User: The target is bacterial alkylmercury lyase.

Target sequence: MIDQDLTQQAFTTILKHFVATGRAPHYGELANALEVGMEEAREVQRAAVEASPIASCWLAHDTDHIESYAPFSNVPTQYLISVDGTRKWYGQCGMESLAVRWLFPGQEVVVESRCLDCGESIRVRARDEEILEIEPETAVGYMPSPFAASRVGSAAFN

Starting nanobody, numbered sequentially: EVQLQASGGGLVQAGGSLRLSCAASRSVISMFLLGWYRQAPGKQRELVASINILGLIYYPDSVKGRFAISRDNAENTVYLQMNSLKPEDTAVYYCNTGDPGDETFWGQGTQVTVSS

The predicted pose of the binder on its target:
């Protein structure tokens, strides 16, 4: 029987670890952070991943190790994320990669990737609710939401 | 879908204070970003306070030290305490939330008018 408060604490603790280190915690690190035993940490980690409202959370196949935890990837992807010039994070897709800016308020976030259609390099620089630069500018034309002008970060890159 | 309803606006003299409330239709503790925004006539909407799922708070320099965001998880409510108000703070104020990989819906705003 898994405590709902502990599951919520695990959820935010995993995100805090990504923010600080660029990687997911091992469930032993999670155990220490939550002040619980190793077995309980494994169970609550699984519960947090499974209860996530965001589809991009999962454990690596047949393990208890986090592979994806939205907005982050625990393995290298084409979505390279820098914060204030430090490149340390990976995203799962363009929209999730831009959501990383909300975990670093006031800081400059840069997402670099490849166009899904043509393979051309794409670079987006953002801070909070502002898109500061998009290279190439044509990448803006693939923003699917009518509300994207005020909250860019929900569009897939093409 | 999360519905966010901002209230508490009004007319206030410069130097005065006002507290805005934002009631949410779901738990605010699970929302990735909660923010207060404002839009003055002829200007773009701008962020004036945010609190993220990790509890980190941000203010732009224009309001830092004068505005304070807080949330009450038991009441599913986010607050904006505005002190030392200036005429340039006159705007419609909105609250909103953000989640990774999805769009959010702008709710109704509340008018704040600061007279000199």
């Amino acid at each position: 029987m898994i405590d709902q408060d502990l599951t919520q604490q695990a959820f935010t603790t995993i995100l805090k670890h990504f923010v600080a280190t660029g990687r997911a915690p091992h469930y032993g690190e999670l155990a220490n952070a939550l002040e619980v035993g190793m077995e309980e940490a494994r169970e609550v980690q699984r519960a947090a991943v499974e209860a996530s409202p965001i589809a991009s959370c999962w454990l690596a196949h047949d393990t208890d190790h986090i592979e994806s935890y939205a907005p982050f990837s625990n393995v290298p992807t084409q979505y390279l994320i820098s914060v204030d010039g430090t490149r340390k994070w990976y995203g799962q897709c363009g929209m999730e990669s831009l959501a990383v800016r909300w975990l670093f308020p006031g800081q400059e976030v840069v997402v670099e990737s490849r166009c899904l259609d043509c393979g051309e390099s794409i670079r987006v620089r953002a801070r909070d609710e502002e898109i500061l630069e998009i290279e190439p500018e044509t990448a803006v034309g693939y923003m699917p939401s009518p509300f994207a002008a005020s909250r860019v970060g929900s569009a897939a890159f093409n | 879908e999360v519905q966010l309803q901002a209230s508490g606006g009004g007319l206030v003299q410069a130097g005065g204070s006002l507290r805005l409330s934002c009631a949410a239709s779901r738990s605010v503790i699970s929302m990735f970003l909660l923010g207060w925004y404002r839009q003055a006539p002829g200007k773009q909407r701008e962020l004036v306070a945010s609190i993220n799922i990790l509890g980190l708070i941000y203010y732009p320099d224009s309001v830092k030290g004068r505005f304070a965001i807080s949330r009450d998880n038991a009441e599913n409510t986010v607050y904006l305490q505005m002190n030392s108000l200036k005429p340039e703070d006159t705007a419609v104020y909105y609250c909103n939330t953000g989640d990774p990989g999805d769009e959010t819906f702008w709710g109704q705003g509340t008018q704040v008018t600061v007279s000199s």

Expert: All structures and effects on binding here are a prediction model's best guesses, not measurements.

User: What happens with S30H and G101Q?

Expert: The binder's S30, in CDR1, has no stable contact, and its G101, in CDR3, grazes target M95. Predicted binding is greatly reduced. The model cannot place this variant reliably, so no contacts explain the loss.

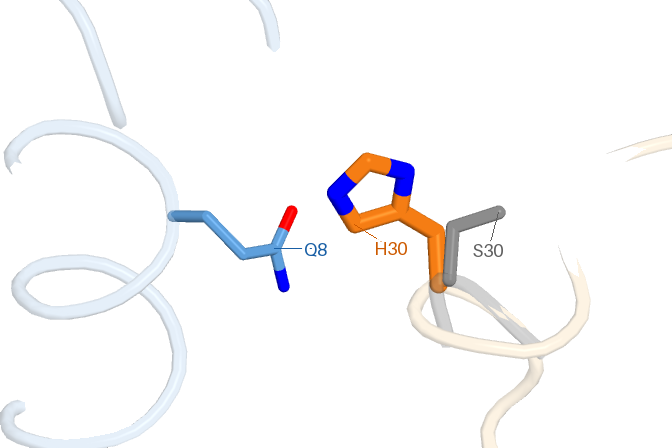
S30H near target Q8, overlaid on the parent's pose, with the old side chain gray, the new one orange and target residues blue. Throughout, dashed lines are the polar contacts of just the one model drawn; the text goes by what most predictions agree on, which may be fewer bonds.

User: And I53F with F105W?

Expert: The binder's I53, in CDR2, rests against target F11, while its F105, in CDR3, brushes target F147. Predicted binding is weaker. The nanobody docks differently, with F53 against target L15, P71 and L103, and W105 without a steady partner. The larger ring at 53 may not fit the original seat.

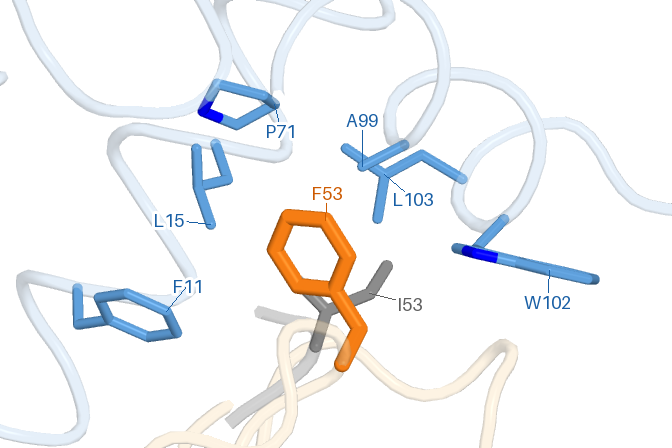
I53F near target F11, L15, P71 and L103, with the parent overlaid on the new pose.

User: What about L56Y, D99L and T104D?

Expert: Binder L56, in CDR2, lies against target P105. In CDR3, D99 has no regular partner and T104 skims target F147. The combination is computed to be unfavorable. No dependable pose emerges, and the cause could be any of the three.

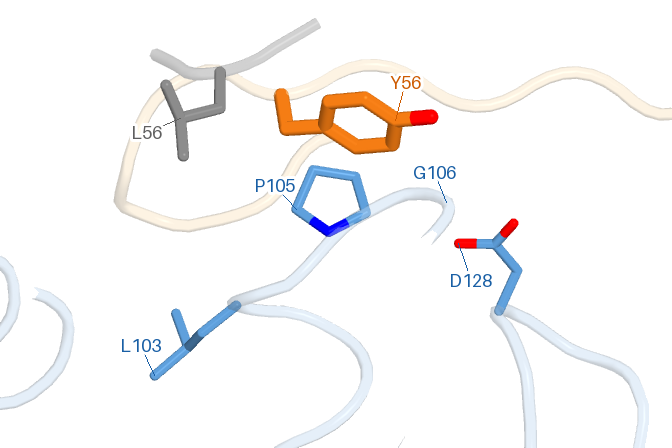
L56Y beside target L103, P105, G106 and D128.

User: How do L56I, Y58H and G101Q fare?

Expert: In CDR2, binder L56 and Y58 both meet target P105, and Y58 also reaches G106. Binder G101 grazes target M95. Predicted binding is essentially unchanged, so the parent stays. In a shifted pose, I56 and H58 keep the proline contact, the G106 contact goes, and Q101 hydrogen-bonds to target E96. Small gains and losses may cancel.

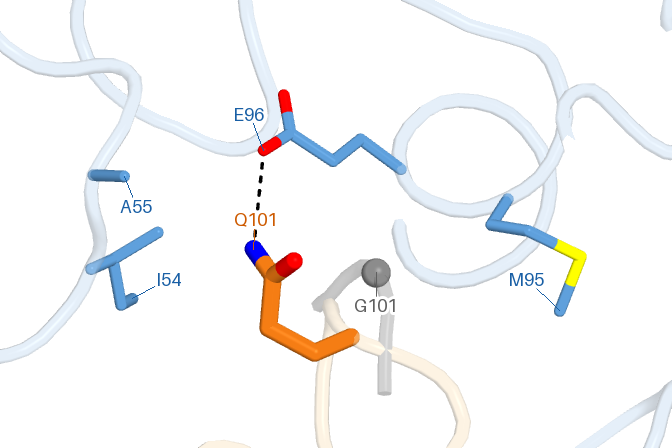
G101Q among target I54, A55, M95 and E96.

User: What do L54R and F105D do?

Expert: Binder L54, in CDR2, nestles among target T12, L15, K16 and L103, and binder F105 brushes target F147. Predicted binding is much weaker, with no trustworthy pose. Arginine plausibly suits this largely nonpolar patch poorly, especially beside a lysine, though F105D may contribute.

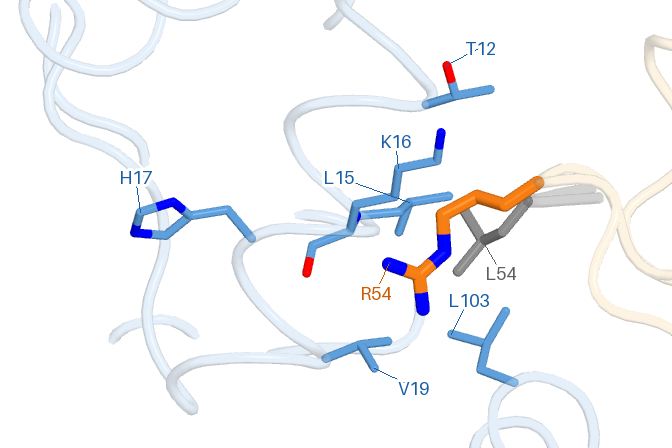
L54R near target T12, L15, K16 and L103, overlaid on the parent's pose.

User: And P100S with T104E?

Expert: The binder's P100, in CDR3, sits against target I54 and A99, and its T104 skims target F147. The pair is computed to be strongly unfavorable, and the docking becomes uncertain. Serine may cost both nonpolar contact and the loop rigidity that proline provides, but its effect is not isolated.

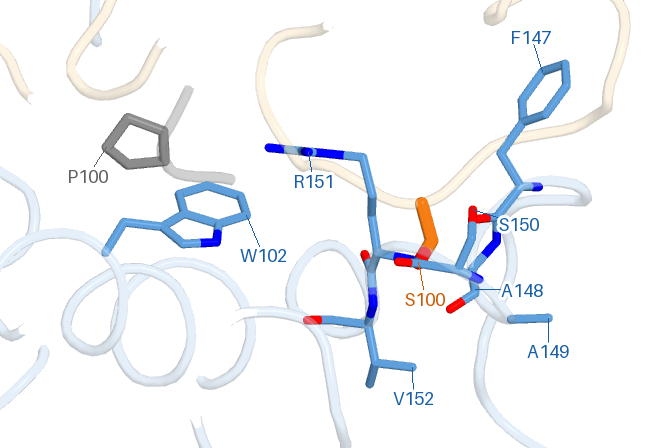
P100S with target W102 and F147 through V152, overlaid on the parent's pose.

User: What about S30H, N52S and E103R?

Expert: Binder S30 and E103, the latter in CDR3, have no lasting contacts. N52, in CDR2, hydrogen-bonds to the backbone of target W102. Predicted binding is improved, and this variant becomes the parent.

The pose shifts. H30 hydrogen-bonds to target Q8 and the A51 backbone and leans on F11, A51 and P53. S52 meets target L103 and P105, and R103 grazes target P53 and I54. Binder F32, L33 and I53 gain target A70, P105 and T12 respectively, while P100 loses target A99. Since S30H also appears in a much poorer variant, its value probably depends on context, perhaps on the smaller serine letting the nanobody reseat.

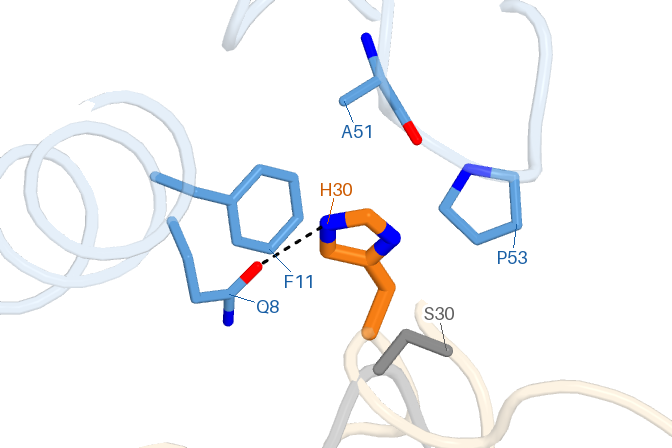
S30H among target Q8, F11, A51 and P53.

User: From that parent, what do S50N and I53V do?

Expert: Binder S50, in CDR2, just reaches target P105, and I53 covers target F11, T12 and L15. Predicted binding is sharply reduced. The nanobody adopts another pose, with N50 hydrogen-bonded to target Q8. V53 lies against target W102 and L103, and its backbone bonds to R151. Valine may be too short to hold the original helical patch, or asparagine may disturb the fit.

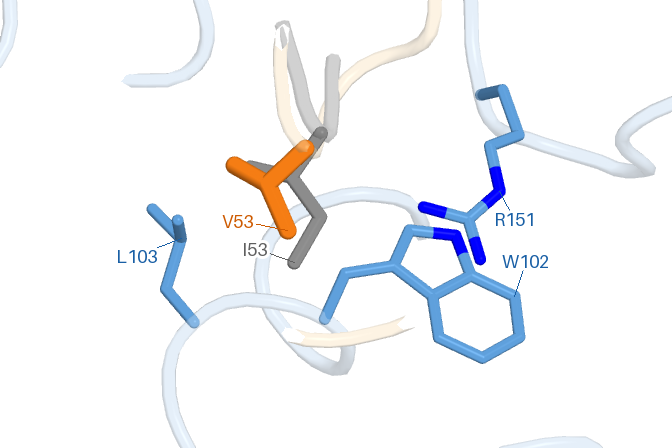
I53V near target W102, L103 and R151, with the parent overlaid on the new pose.

User: And F32G, L33I and D102N?

Expert: In CDR1, binder F32 contacts target L15, A70, P71, W102 and L103, and L33 contacts target W102 and P105. Binder D102, in CDR3, lies along target M95, L98 and A99, with a salt bridge to R101 and a hydrogen bond to W102. Predicted binding stays about level, and the parent is kept.

G32 retains only faint contact, while I33 keeps leucine's partners. N102 touches target M95 and hydrogen-bonds to R101, and binder D99 gains a backbone hydrogen bond to target W102. That may compensate, but the contacts do not really explain why losing the ring costs so little.

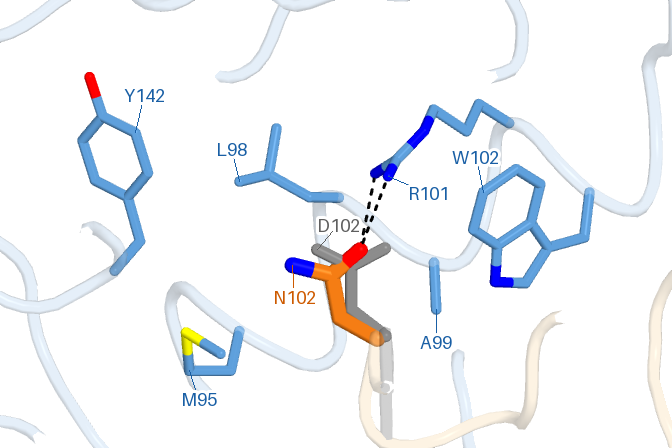
D102N near target M95, L98, A99, R101 and W102.

User: What happens with I53W, G101W and T104N?

Expert: Binder I53 covers target F11, T12 and L15. G101 lightly touches target I54, M95, E96 and A99, and T104 skims target W102. Together they are computed to be highly unfavorable, leaving no credible pose. Two tryptophans may be too bulky here, and every replacement of I53 so far accompanies a predicted loss.

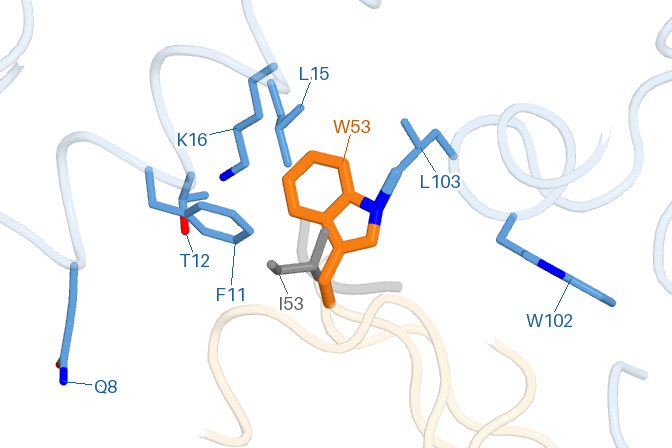
I53W near target F11, T12, L15 and L103.

User: How about L54G, L56K and F105L?

Expert: Binder L54 sits among target T12, L15, K16 and L103, L56 rests on target P105, and F105 has no steady partner. Predicted binding is far weaker, and the model finds no convincing placement. Removing one leucine side chain and swapping the other for a charged one probably strips CDR2 of much of its hydrophobic grip.

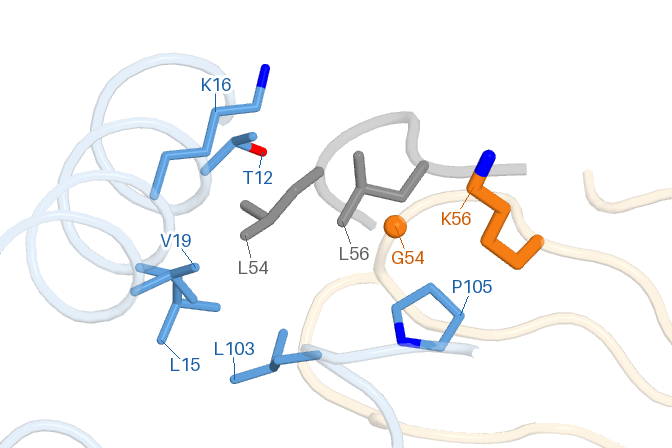
L54G and L56K with target T12, L15, K16, V19, L103 and P105.

User: And I29S with P100S?

Expert: Binder I29, in CDR1, rests against target Q8 and makes a backbone hydrogen bond to it. Binder P100 meets target P53 and I54. Predicted binding is heavily reduced, with no reliable pose. Both variants containing P100S fare badly, which suggests the proline matters, although neither tests it alone.

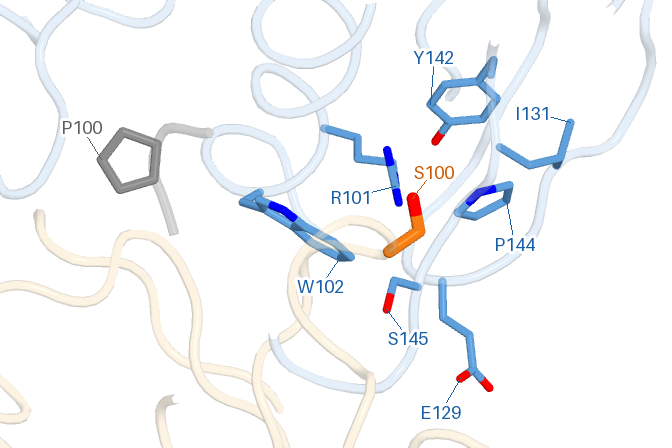
P100S with target R101, W102, E129 and Y142, overlaid on the parent's pose.

User: What do G101K and F105Y do?

Expert: Binder G101 lightly touches target I54, M95, E96 and A99, while F105 has no consistent contact. The computed effect is strongly unfavorable. K101 lies against target M95, and Y105 finds no partner. The pose shifts, and CDR1 loses its backbone bond to target Q8 and its contacts with A51 and A70. Lysine may push the nanobody aside, though glutamine is tolerated here in one earlier variant, so size alone is an incomplete explanation.

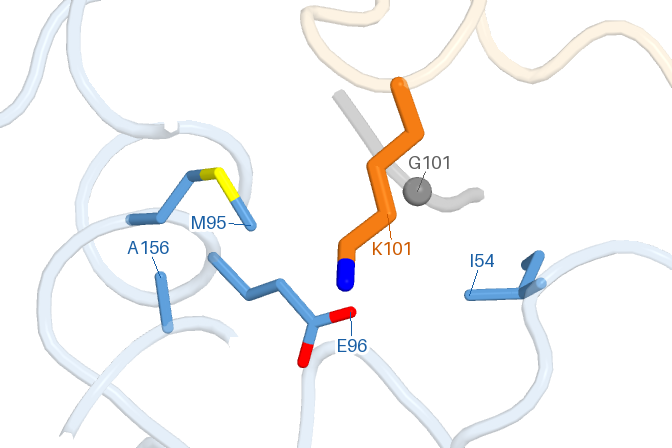
G101K near target I54, M95, E96 and A156, with the parent overlaid on the new pose.

User: What about H30G, D102S and T104A?

Expert: Binder H30 bonds to target Q8 and the A51 backbone and leans on F11 and P53. Binder D102 pairs with target R101, bonds to W102 and lines M95, L98 and A99. Binder T104 skims target W102. Predicted binding is about the same, so the parent remains.

G30 has no steady contact, binder I29 loses its bond to target Q8, and F32 loses target A70 and W102. However, S102 hydrogen-bonds to target R101 and the M95 and A99 backbones, and A104 settles against target W102. Gains in CDR3 may offset losses in CDR1.

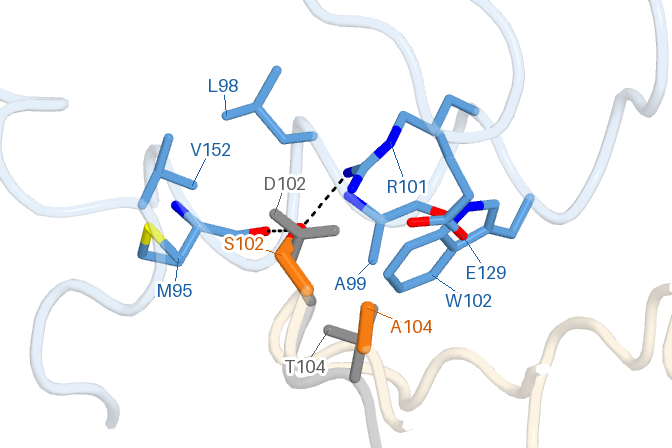
D102S and T104A near target M95, A99, R101 and W102.

User: And I29A with L56I?

Expert: Binder I29 touches target Q8 and bonds to it through the backbone, and L56 rests on target P105. Predicted binding is stronger, making this the new parent. A29 keeps the backbone bond, which needs no large side chain, and I56 reaches target F104 as well as P105. Isoleucine's branching may fit this loop better, though L56I also appears in a neutral variant and cannot take sole credit.

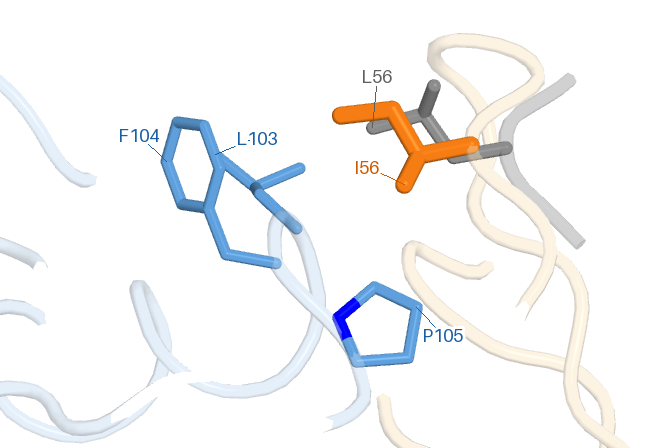
L56I beside target L103, F104 and P105.

User: How do G98I and D102S fare on that parent?

Expert: Binder G98, in CDR3, only grazes target W102. Binder D102 has its salt bridge to target R101, hydrogen bond to W102 and contacts with M95, L98 and A99. The pair is computed to be favorable and is carried forward.

I98 now presses against target W102, and S102 keeps just the hydrogen bond to it. Binder A29 and L54 gain contact with target Q8 and F104 respectively. Binder H30 and N96 lose their bonds to target Q8 and E129, and P100 leaves target I54. Covering the tryptophan with a nonpolar side chain plausibly outweighs those losses.

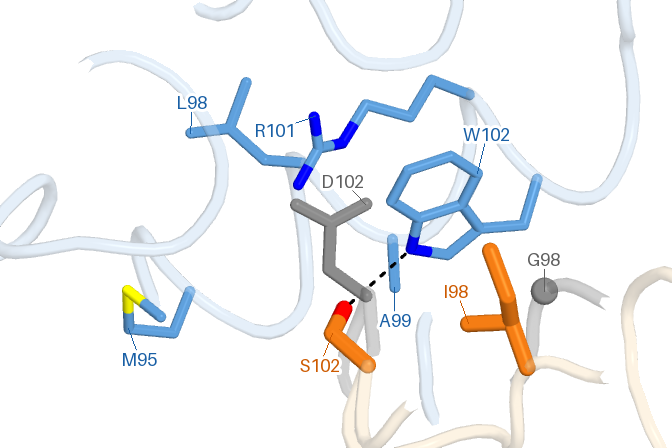
D102S and G98I near target M95, L98, A99, R101 and W102.

User: What about A29I, H30G and S102A?

Expert: Binder A29 touches target Q8 and makes a backbone bond to it, H30 leans on target F11, and S102 hydrogen-bonds to target W102. Predicted binding is reduced. I29 touches Q8 without the bond, G30 hardly reaches F11, and A102 has no stable partner. Binder P100 gains target F11, apparently too little to replace the lost bonds and histidine contact.

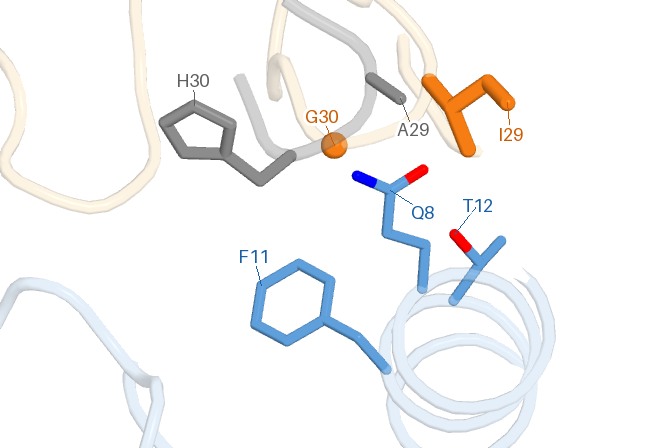
A29I and H30G near target Q8, F11 and T12.

User: Which design comes out best?

Expert: The parent carrying I29A, S30H, N52S, L56I, G98I, D102S and E103R. Its predicted binding is much stronger than the starting design's, and its interface is modelled with confidence.

Final sequence: EVQLQASGGGLVQAGGSLRLSCAASRSVAHMFLLGWYRQAPGKQRELVASISILGIIYYPDSVKGRFAISRDNAENTVYLQMNSLKPEDTAVYYCNTIDPGSRTFWGQGTQVTVSS

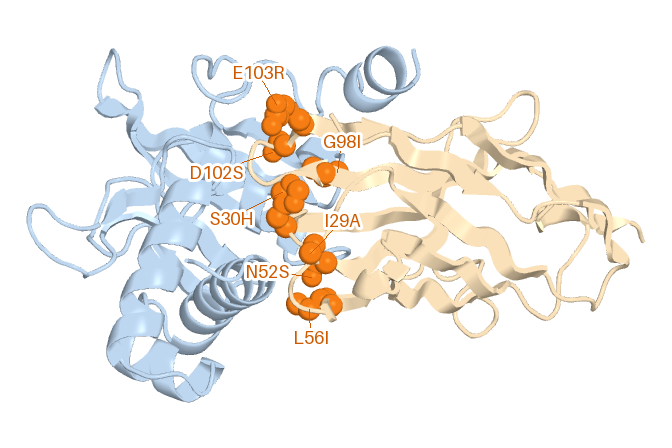
The final complex, with the target pale blue, the binder pale orange and side chains that differ from the start as orange spheres.

User: What does this target want from a binder?

Expert: The predictions favor medium-sized nonpolar side chains over two neighboring patches. On the helix bearing target F11, L15, K16 and V19, these are binder I53 and L54. Across target W102 through P105, they are binder L33, I56 and I98, again with L54. Binder F32 spans both patches and Y58 covers target P105 and G106, though each can be replaced in a neutral combination.

Around this core, the favored design has alanine at binder 29 with a backbone bond to target Q8, histidine at 30 against target F11, and proline at 100 against target P53. Small polar serines at binder 52 and 102 hydrogen-bond to the target's L103 backbone and W102, and framework Y37 bonds to target E129. The salt bridge to target R101 appears dispensable.

The predictions argue against resizing binder I53, putting charge or glycine at 54, lysine or tyrosine at 56, serine at 100, and lysine or tryptophan at 101. Each of these comes paired with other mutations, so they are cautions about combinations more than isolated effects.